Tuning a minibinder against a Sel1 repeat protein

The surface that the binder covered was a stretch of helices and loops on a Sel1 repeat family protein from an Alphaproteobacteria bacterium. It mixed exposed aromatic rings with arginines and glutamates. All structures and binding outcomes described here were computed, not measured.

Target sequence: MADMSNGTADLQAQAEAGDAEAQFRYAQALQYGLGIPMDDDLSMQWYKASAKQGFERARFSLGEICKEGRIIPQDLMQAYVWYRTVADGGGELAAAGQEGCEEVLPYLTPEQVSQAKENATILQGRTT

Starting binder, 63 residues: MSKEELIEELEEAIEVAVEKVEEIVEALKENGGEEARHKIAGSSPKLEDALNKIIKLINMLLQ

Structure prediction before any mutation:
Amino acid sequence: MADMSNGTADLQAQAEAGDAEAQFRYAQALQYGLGIPMDDDLSMQWYKASAKQGFERARFSLGEICKEGRIIPQDLMQAYVWYRTVADGGGELAAAGQEGCEEVLPYLTPEQVSQAKENATILQGRTT
Amino acid sequence: MSKEELIEELEEAIEVAVEKVEEIVEALKENGGEEARHKIAGSSPKLEDALNKIIKLINMLLQ
Repeated sequence: MADMSNGTADLQAQAEAGDAEAQFRYAQALQYGLGIPMDDDLSMQWYKASAKQGFERARFSLGEICKEGRIIPQDLMQAYVWYRTVADGGGELAAAGQEGCEEVLPYLTPEQVSQAKENATILQGRTT
Repeated sequence: MSKEELIEELEEAIEVAVEKVEEIVEALKENGGEEARHKIAGSSPKLEDALNKIIKLINMLLQ
């Protein structure tokens, strides 16, 4: 009880201050109702904020969320975009990101793949 | 969502969690190295997601 109110309030404050990992963890809490009421729209906003800063776990989670289509409509092209940023990012989840790309690839047209790769490059190249 | 649908989702989440735990344990038995580390790294977020889903679904069923 004290852990829930204390930890979540700290996490929210850190997320609002721009900490990418805190943004990711707060998004998780909102998605799963971990110590706070679920809020899918707000969860997505915080996942995206974290992912825009390049946080690998947030990018991977967005790939999973887009693929599953539970809290937003399924969007396999967007899933590929996020997985591609993870696969090409050189972090610990690069292999998992590549697996994600391979899983969704058969459902995409060549034009969609080309556009998704371009979108992923833009996301990675615009961090400066 | 119906109770039956929630239970079905819970069963699926449990299956994923078990699968990911088994993958991690197997990787640990393989005595480390970059391949084992990559496997654990890839399985850990999926395990965390499955565990969070389990908590969410149980709470929904208890309402």

The binder's second helix made most of the contacts. Its A41 lay against target E92, P45 and K46 against F60, and N52, K53 and K56 against Y32. Binder E48 formed salt bridges with target R25 and R57 and a hydrogen bond with Q28, while D49 hydrogen-bonded to Y32. From the first helix, E9 and E12 paired with target R70. Each candidate was made from the running best, initially this design, and compared with it.

The first candidate, E9F/A41Q/E48L, was predicted to bind far more weakly. It removed the acids that had paired with target R70, R25 and R57, and enlarged the alanine beside E92. No reliable pose emerged, so its new contacts were unknown.

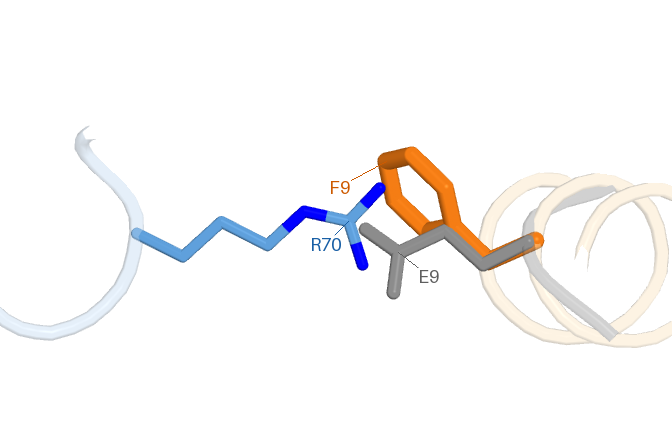
E9F near target R70, overlaid on the earlier pose, with the old side chain gray, the new one orange and target residues blue. Only one of the repeated predictions is pictured each time, with dashes for its possible hydrogen bonds; the text counts only contacts that most of the models share.

K46A/E48V/I55F was also predicted to bind much more weakly, with no dependable placement. It shortened the lysine on target F60, made the acid at 48 hydrophobic, and added a ring where I55 had only grazed target L34.

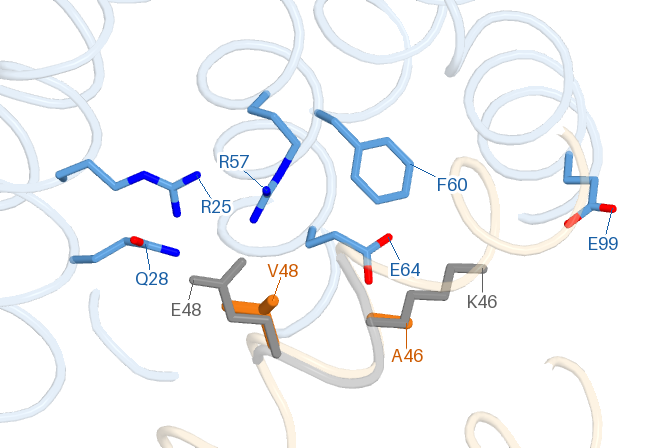
E48V and K46A overlaid on the earlier pose, near target R25, Q28, R57 and F60.

For E48Y/D49I/N52W, predicted binding was again far weaker and the pose uncertain. Three polar residues facing the target's arginines and Y32 had become bulkier and greasier, at the cost of two negative charges.

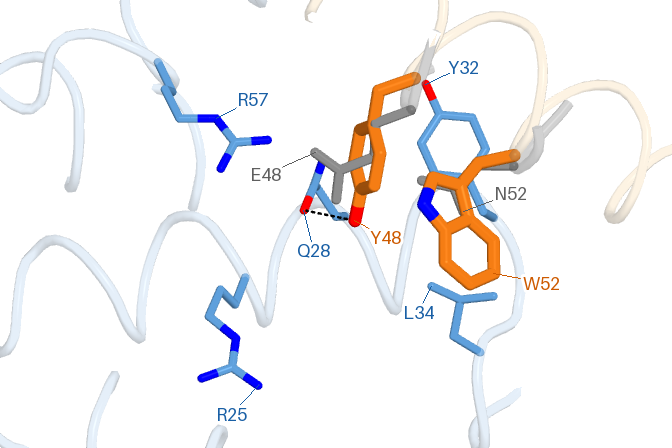
E48Y and N52W with target R25, Q28, Y32 and R57.

K46Q/E48R/K56Y was predicted to bind far more weakly and could not be placed with confidence. Besides replacing the lysines on target F60 and Y32, it put a positive charge where the target offered two arginines, a likely source of repulsion.

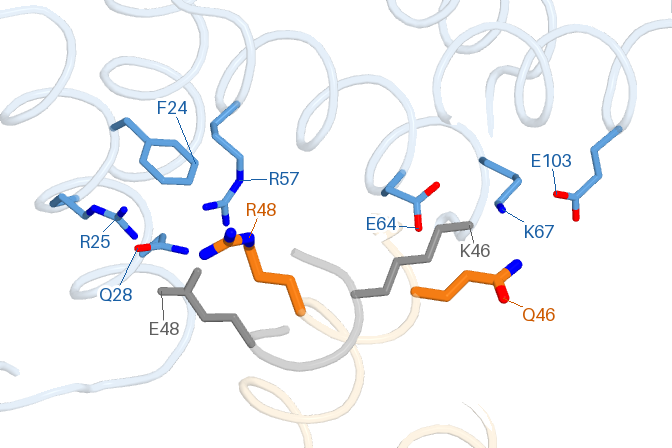
E48R and K46Q overlaid on the earlier pose, near target R25, R57 and E64.

E48H alone gave much weaker predicted binding and no trustworthy pose. Histidine can form hydrogen bonds but has no negative charge to offer target R25 and R57. This single edit suggested that losing E48 could have been enough to sink each earlier candidate.

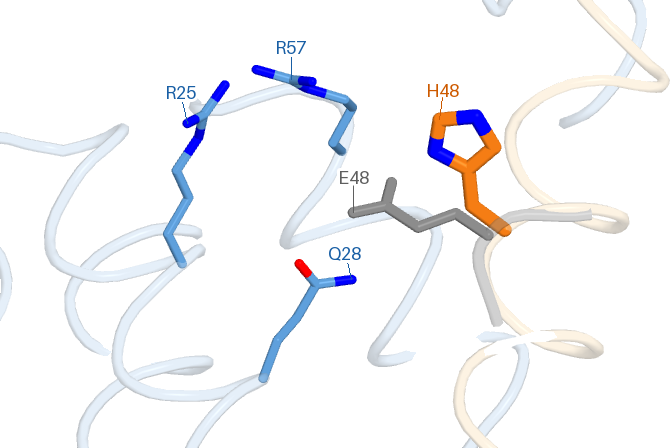
E48H with target R25, Q28 and R57.

The pair E48L/N52Q was likewise predicted to bind far more weakly, its pose unresolved. Leucine could not replace the salt bridges, and any effect of lengthening the amide on target Y32 was hidden.

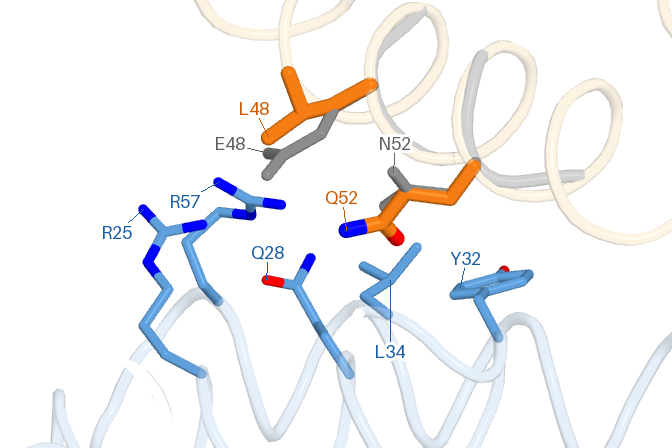
N52Q and E48L overlaid on the earlier pose, near target R25, Y32 and R57.

With K56Y, the binder was predicted to bind more weakly. The lysine had rested on target Y32 and M38. A rigid ring may have fitted there less well than a flexible chain, though there was no convincing pose to confirm it.

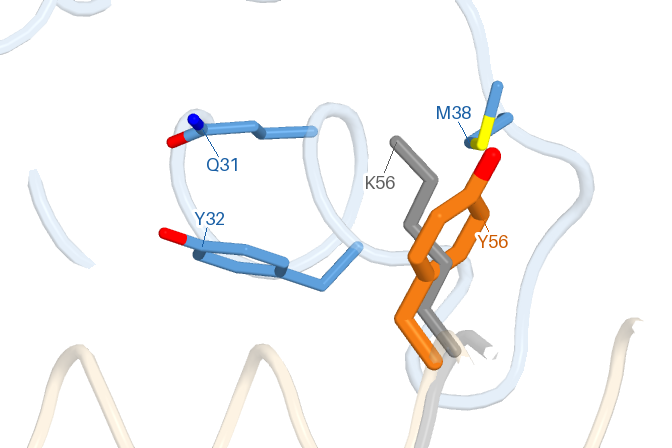
K56Y with target Q31, Y32 and M38.

P45A was predicted to bind far more tightly and became the running best. Proline had touched target R57, F60 and L93. Alanine gave up L93, kept the other two, and gained a hydrogen bond between its backbone and R57. Proline also tends to distort a helix, so alanine probably let this stretch sit more snugly against the target.

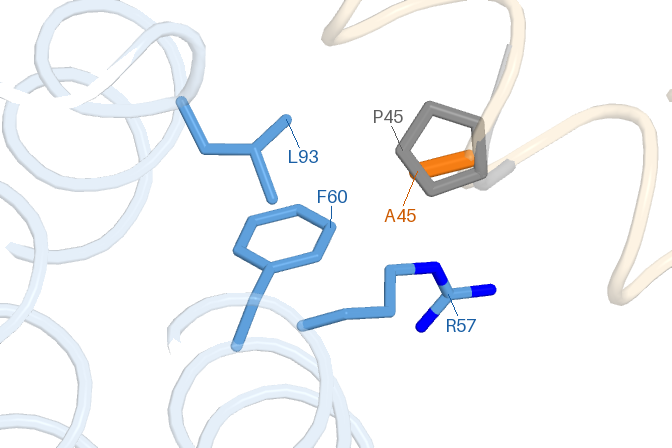
P45A with target R57, F60 and L93.

E12L left predicted binding essentially unchanged and was not kept. In the running best, E12 no longer held its salt bridge with target R70, and leucine found no lasting partner either.

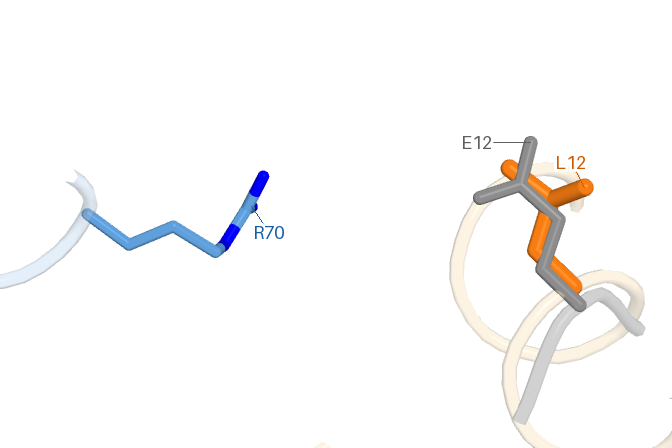
E12L near target R70.

A45V/K46R was predicted to bind more weakly. Valine regained target L93 but lost the backbone hydrogen bond to R57. Arginine stayed on F60 and added salt bridges with target E64 and E99, though it came near the positive K67. Extra contacts did not make a better design, perhaps because the branched valine disturbed the close fit at 45.

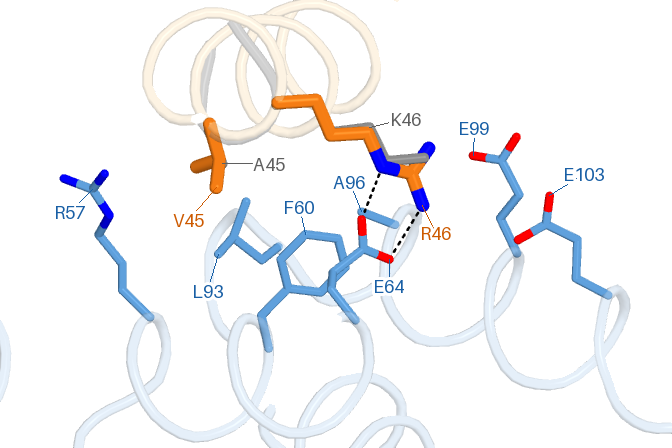
K46R and A45V with target R57, F60, E64, L93 and E99.

Tighter binding was predicted for K53R/K56M, which became the running best. Arginine packed against target Y32 and R70, where the lysine had by then only brought its charge near R70. That like-charge pairing remained, and binder K46 now lay near target K67. Methionine kept the contacts with target Y32 and M38, offering a flexible, uncharged chain to two largely nonpolar partners. Either edit, or both, could have supplied the gain.

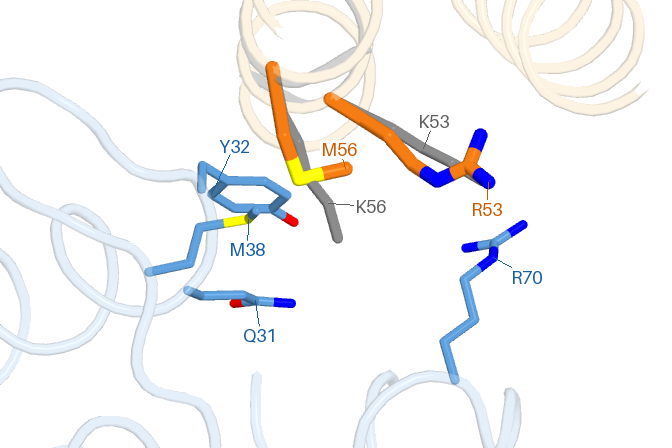
K56M and K53R with target Y32, M38 and R70.

The single edit K46F was predicted to bind more weakly. Phenylalanine still touched target F60, added contact with E64 and removed the like-charge pairing with K67, which all looked reasonable. The lysine may have been useful for its general attraction to the nearby target glutamates.

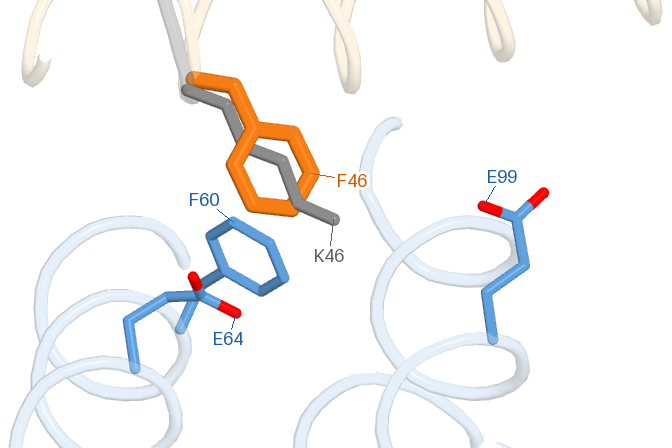
K46F with target F60, E64 and E99.

D49E/N52Q/M56L, three conservative edits, was predicted to bind far more weakly. In the running best, D49 formed a salt bridge with target R57. The longer glutamate instead hydrogen-bonded to S61 and approached the negative E64. Glutamine stayed on Y32, but leucine kept only target M38. The bond from binder A45 to R57 and the packing of R53 on Y32 also vanished, suggesting that small changes in shape had unsettled both areas.

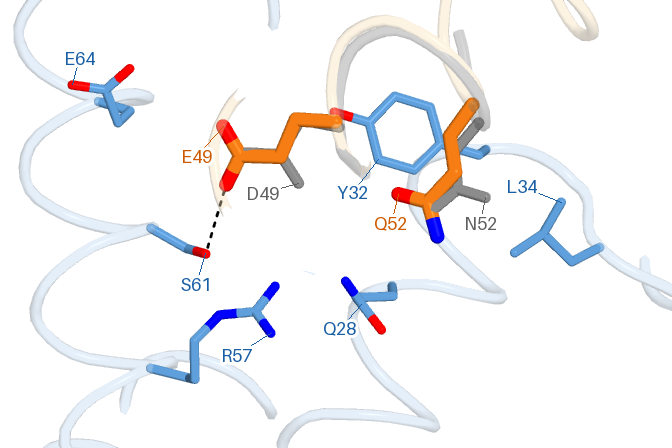
D49E and N52Q with target Y32, R57, S61 and E64.

Much weaker binding was predicted for A41V/A45Q/D49K. Valine added target L93 to its contact with E92, and K49 paired with target E64 and E68. Binder R37 and K46 gained salt bridges too, with E92 and E99. Yet positions 45 and 49 both let go of target R57, which apparently mattered more than the new charge pairs.

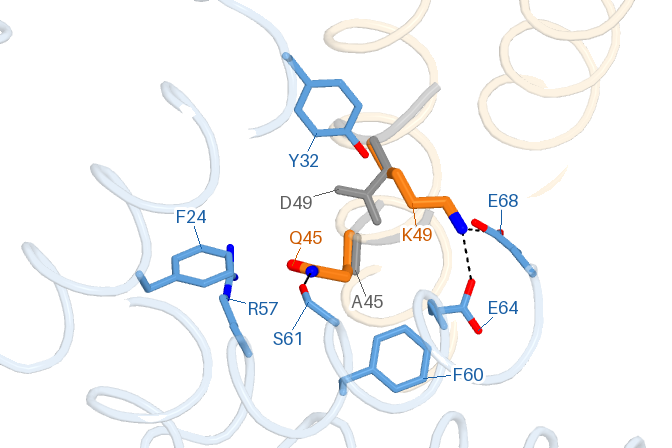
A45Q and D49K with target R57, F60, E64 and E68.

K46F/E48D was predicted to bind more weakly. Aspartate kept target Q28 and R57 but no longer reached R25, and binder A45 and D49 lost their bonds to R57. D49 turned to Y32, while N52 and I55 picked up target L34. Because K46F, again on F60 and E64, had been unfavorable alone, the cost of the shorter acid was unclear.

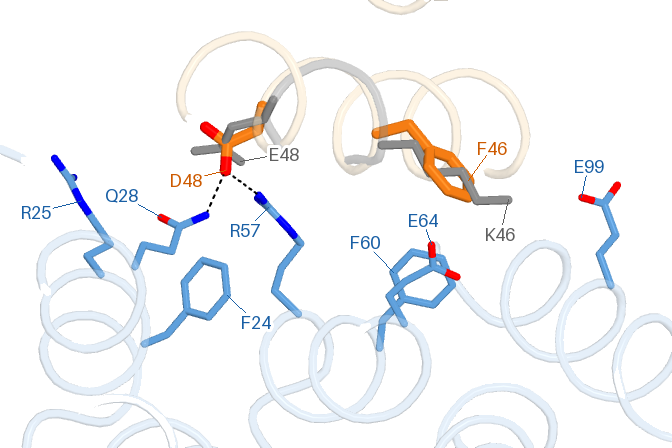
E48D and K46F with target R25, Q28, R57 and F60.

H38Q/A45S/R53K also came out with weaker predicted binding. Binder Q38 traded the histidine's contact with target E92 for packing and a backbone hydrogen bond at A95. Serine retained only F60, lysine kept Y32 but stopped packing on R70, and D49 lost its salt bridge. Once more, a setback coincided with a looser hold on target R57.

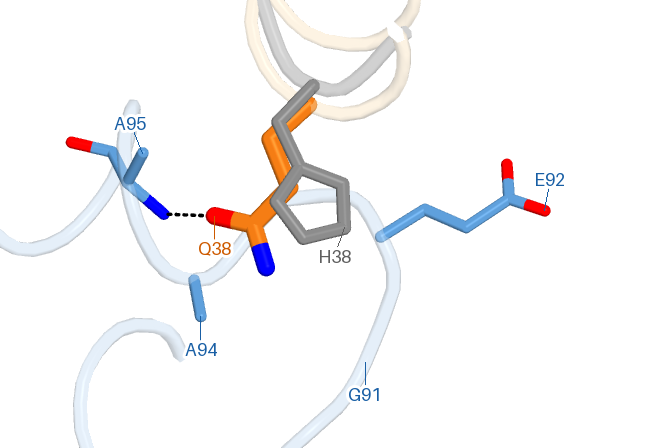
H38Q with target G91, E92, A94 and A95.

K46N/N52V was predicted to bind far more weakly, and no clear pose was found. It shortened the chain on target F60 and put a branched hydrophobe in place of the amide on Y32. Their effects could not be separated.

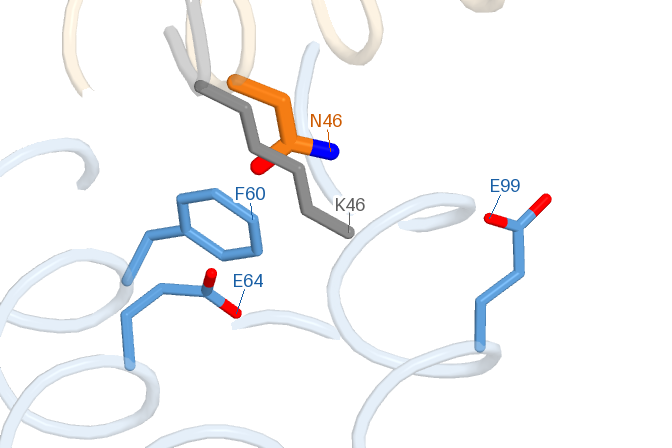
K46N with target F60, E64 and E99.

E34K/H38Q/M60L was predicted to bind more tightly and was kept. Binder Q38 hydrogen-bonded to the backbone of target G91 and packed on both E92 and A95, whereas histidine had touched just E92. Binder position 34 had no stable contact before or after, and position 60 still only brushed target M38. The glutamine was thus the likeliest contributor, but it was never tested alone and had also appeared in a losing candidate.

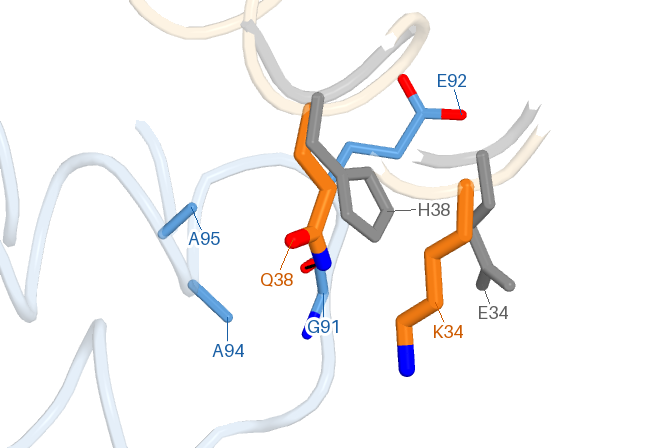
H38Q and E34K with target G91, E92, A94 and A95.

The best design overall carried E34K/H38Q/P45A/K53R/K56M/M60L. It had a confidently modelled interface and was predicted to bind far more tightly than the start.

Final binder: MSKEELIEELEEAIEVAVEKVEEIVEALKENGGKEARQKIAGSSAKLEDALNRIIMLINLLLQ

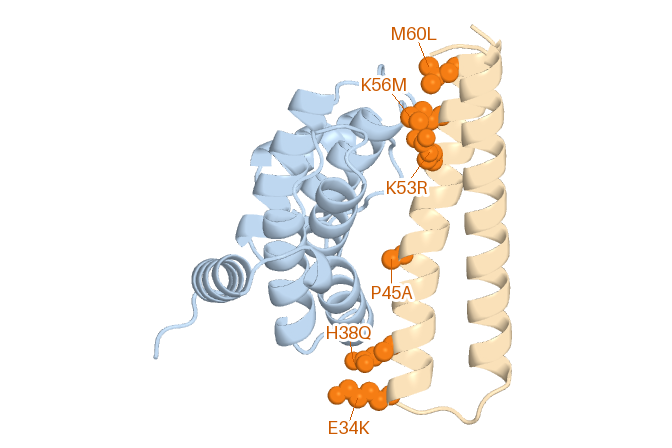
The final complex, with the target pale blue, the binder pale orange and side chains that differ from the start as orange spheres.

For this target, the predictions favored a binder that surrounded R57: glutamate at 48, which also reached R25, aspartate at 49, and alanine at 45, packed on F60 with its backbone bonded to R57. Around target Y32 they favored asparagine at 52, with arginine at 53 and methionine at 56 as a pair. Lysine remained the preferred residue at 46, and alanine at 41 with glutamine at 38 covered the target loop around E92, on less direct evidence. The changes to avoid were removing the acid at 48, placing proline or other residues larger than alanine at 45, putting aromatic rings at 46 or 56, and gaining salt bridges elsewhere at the expense of target R57.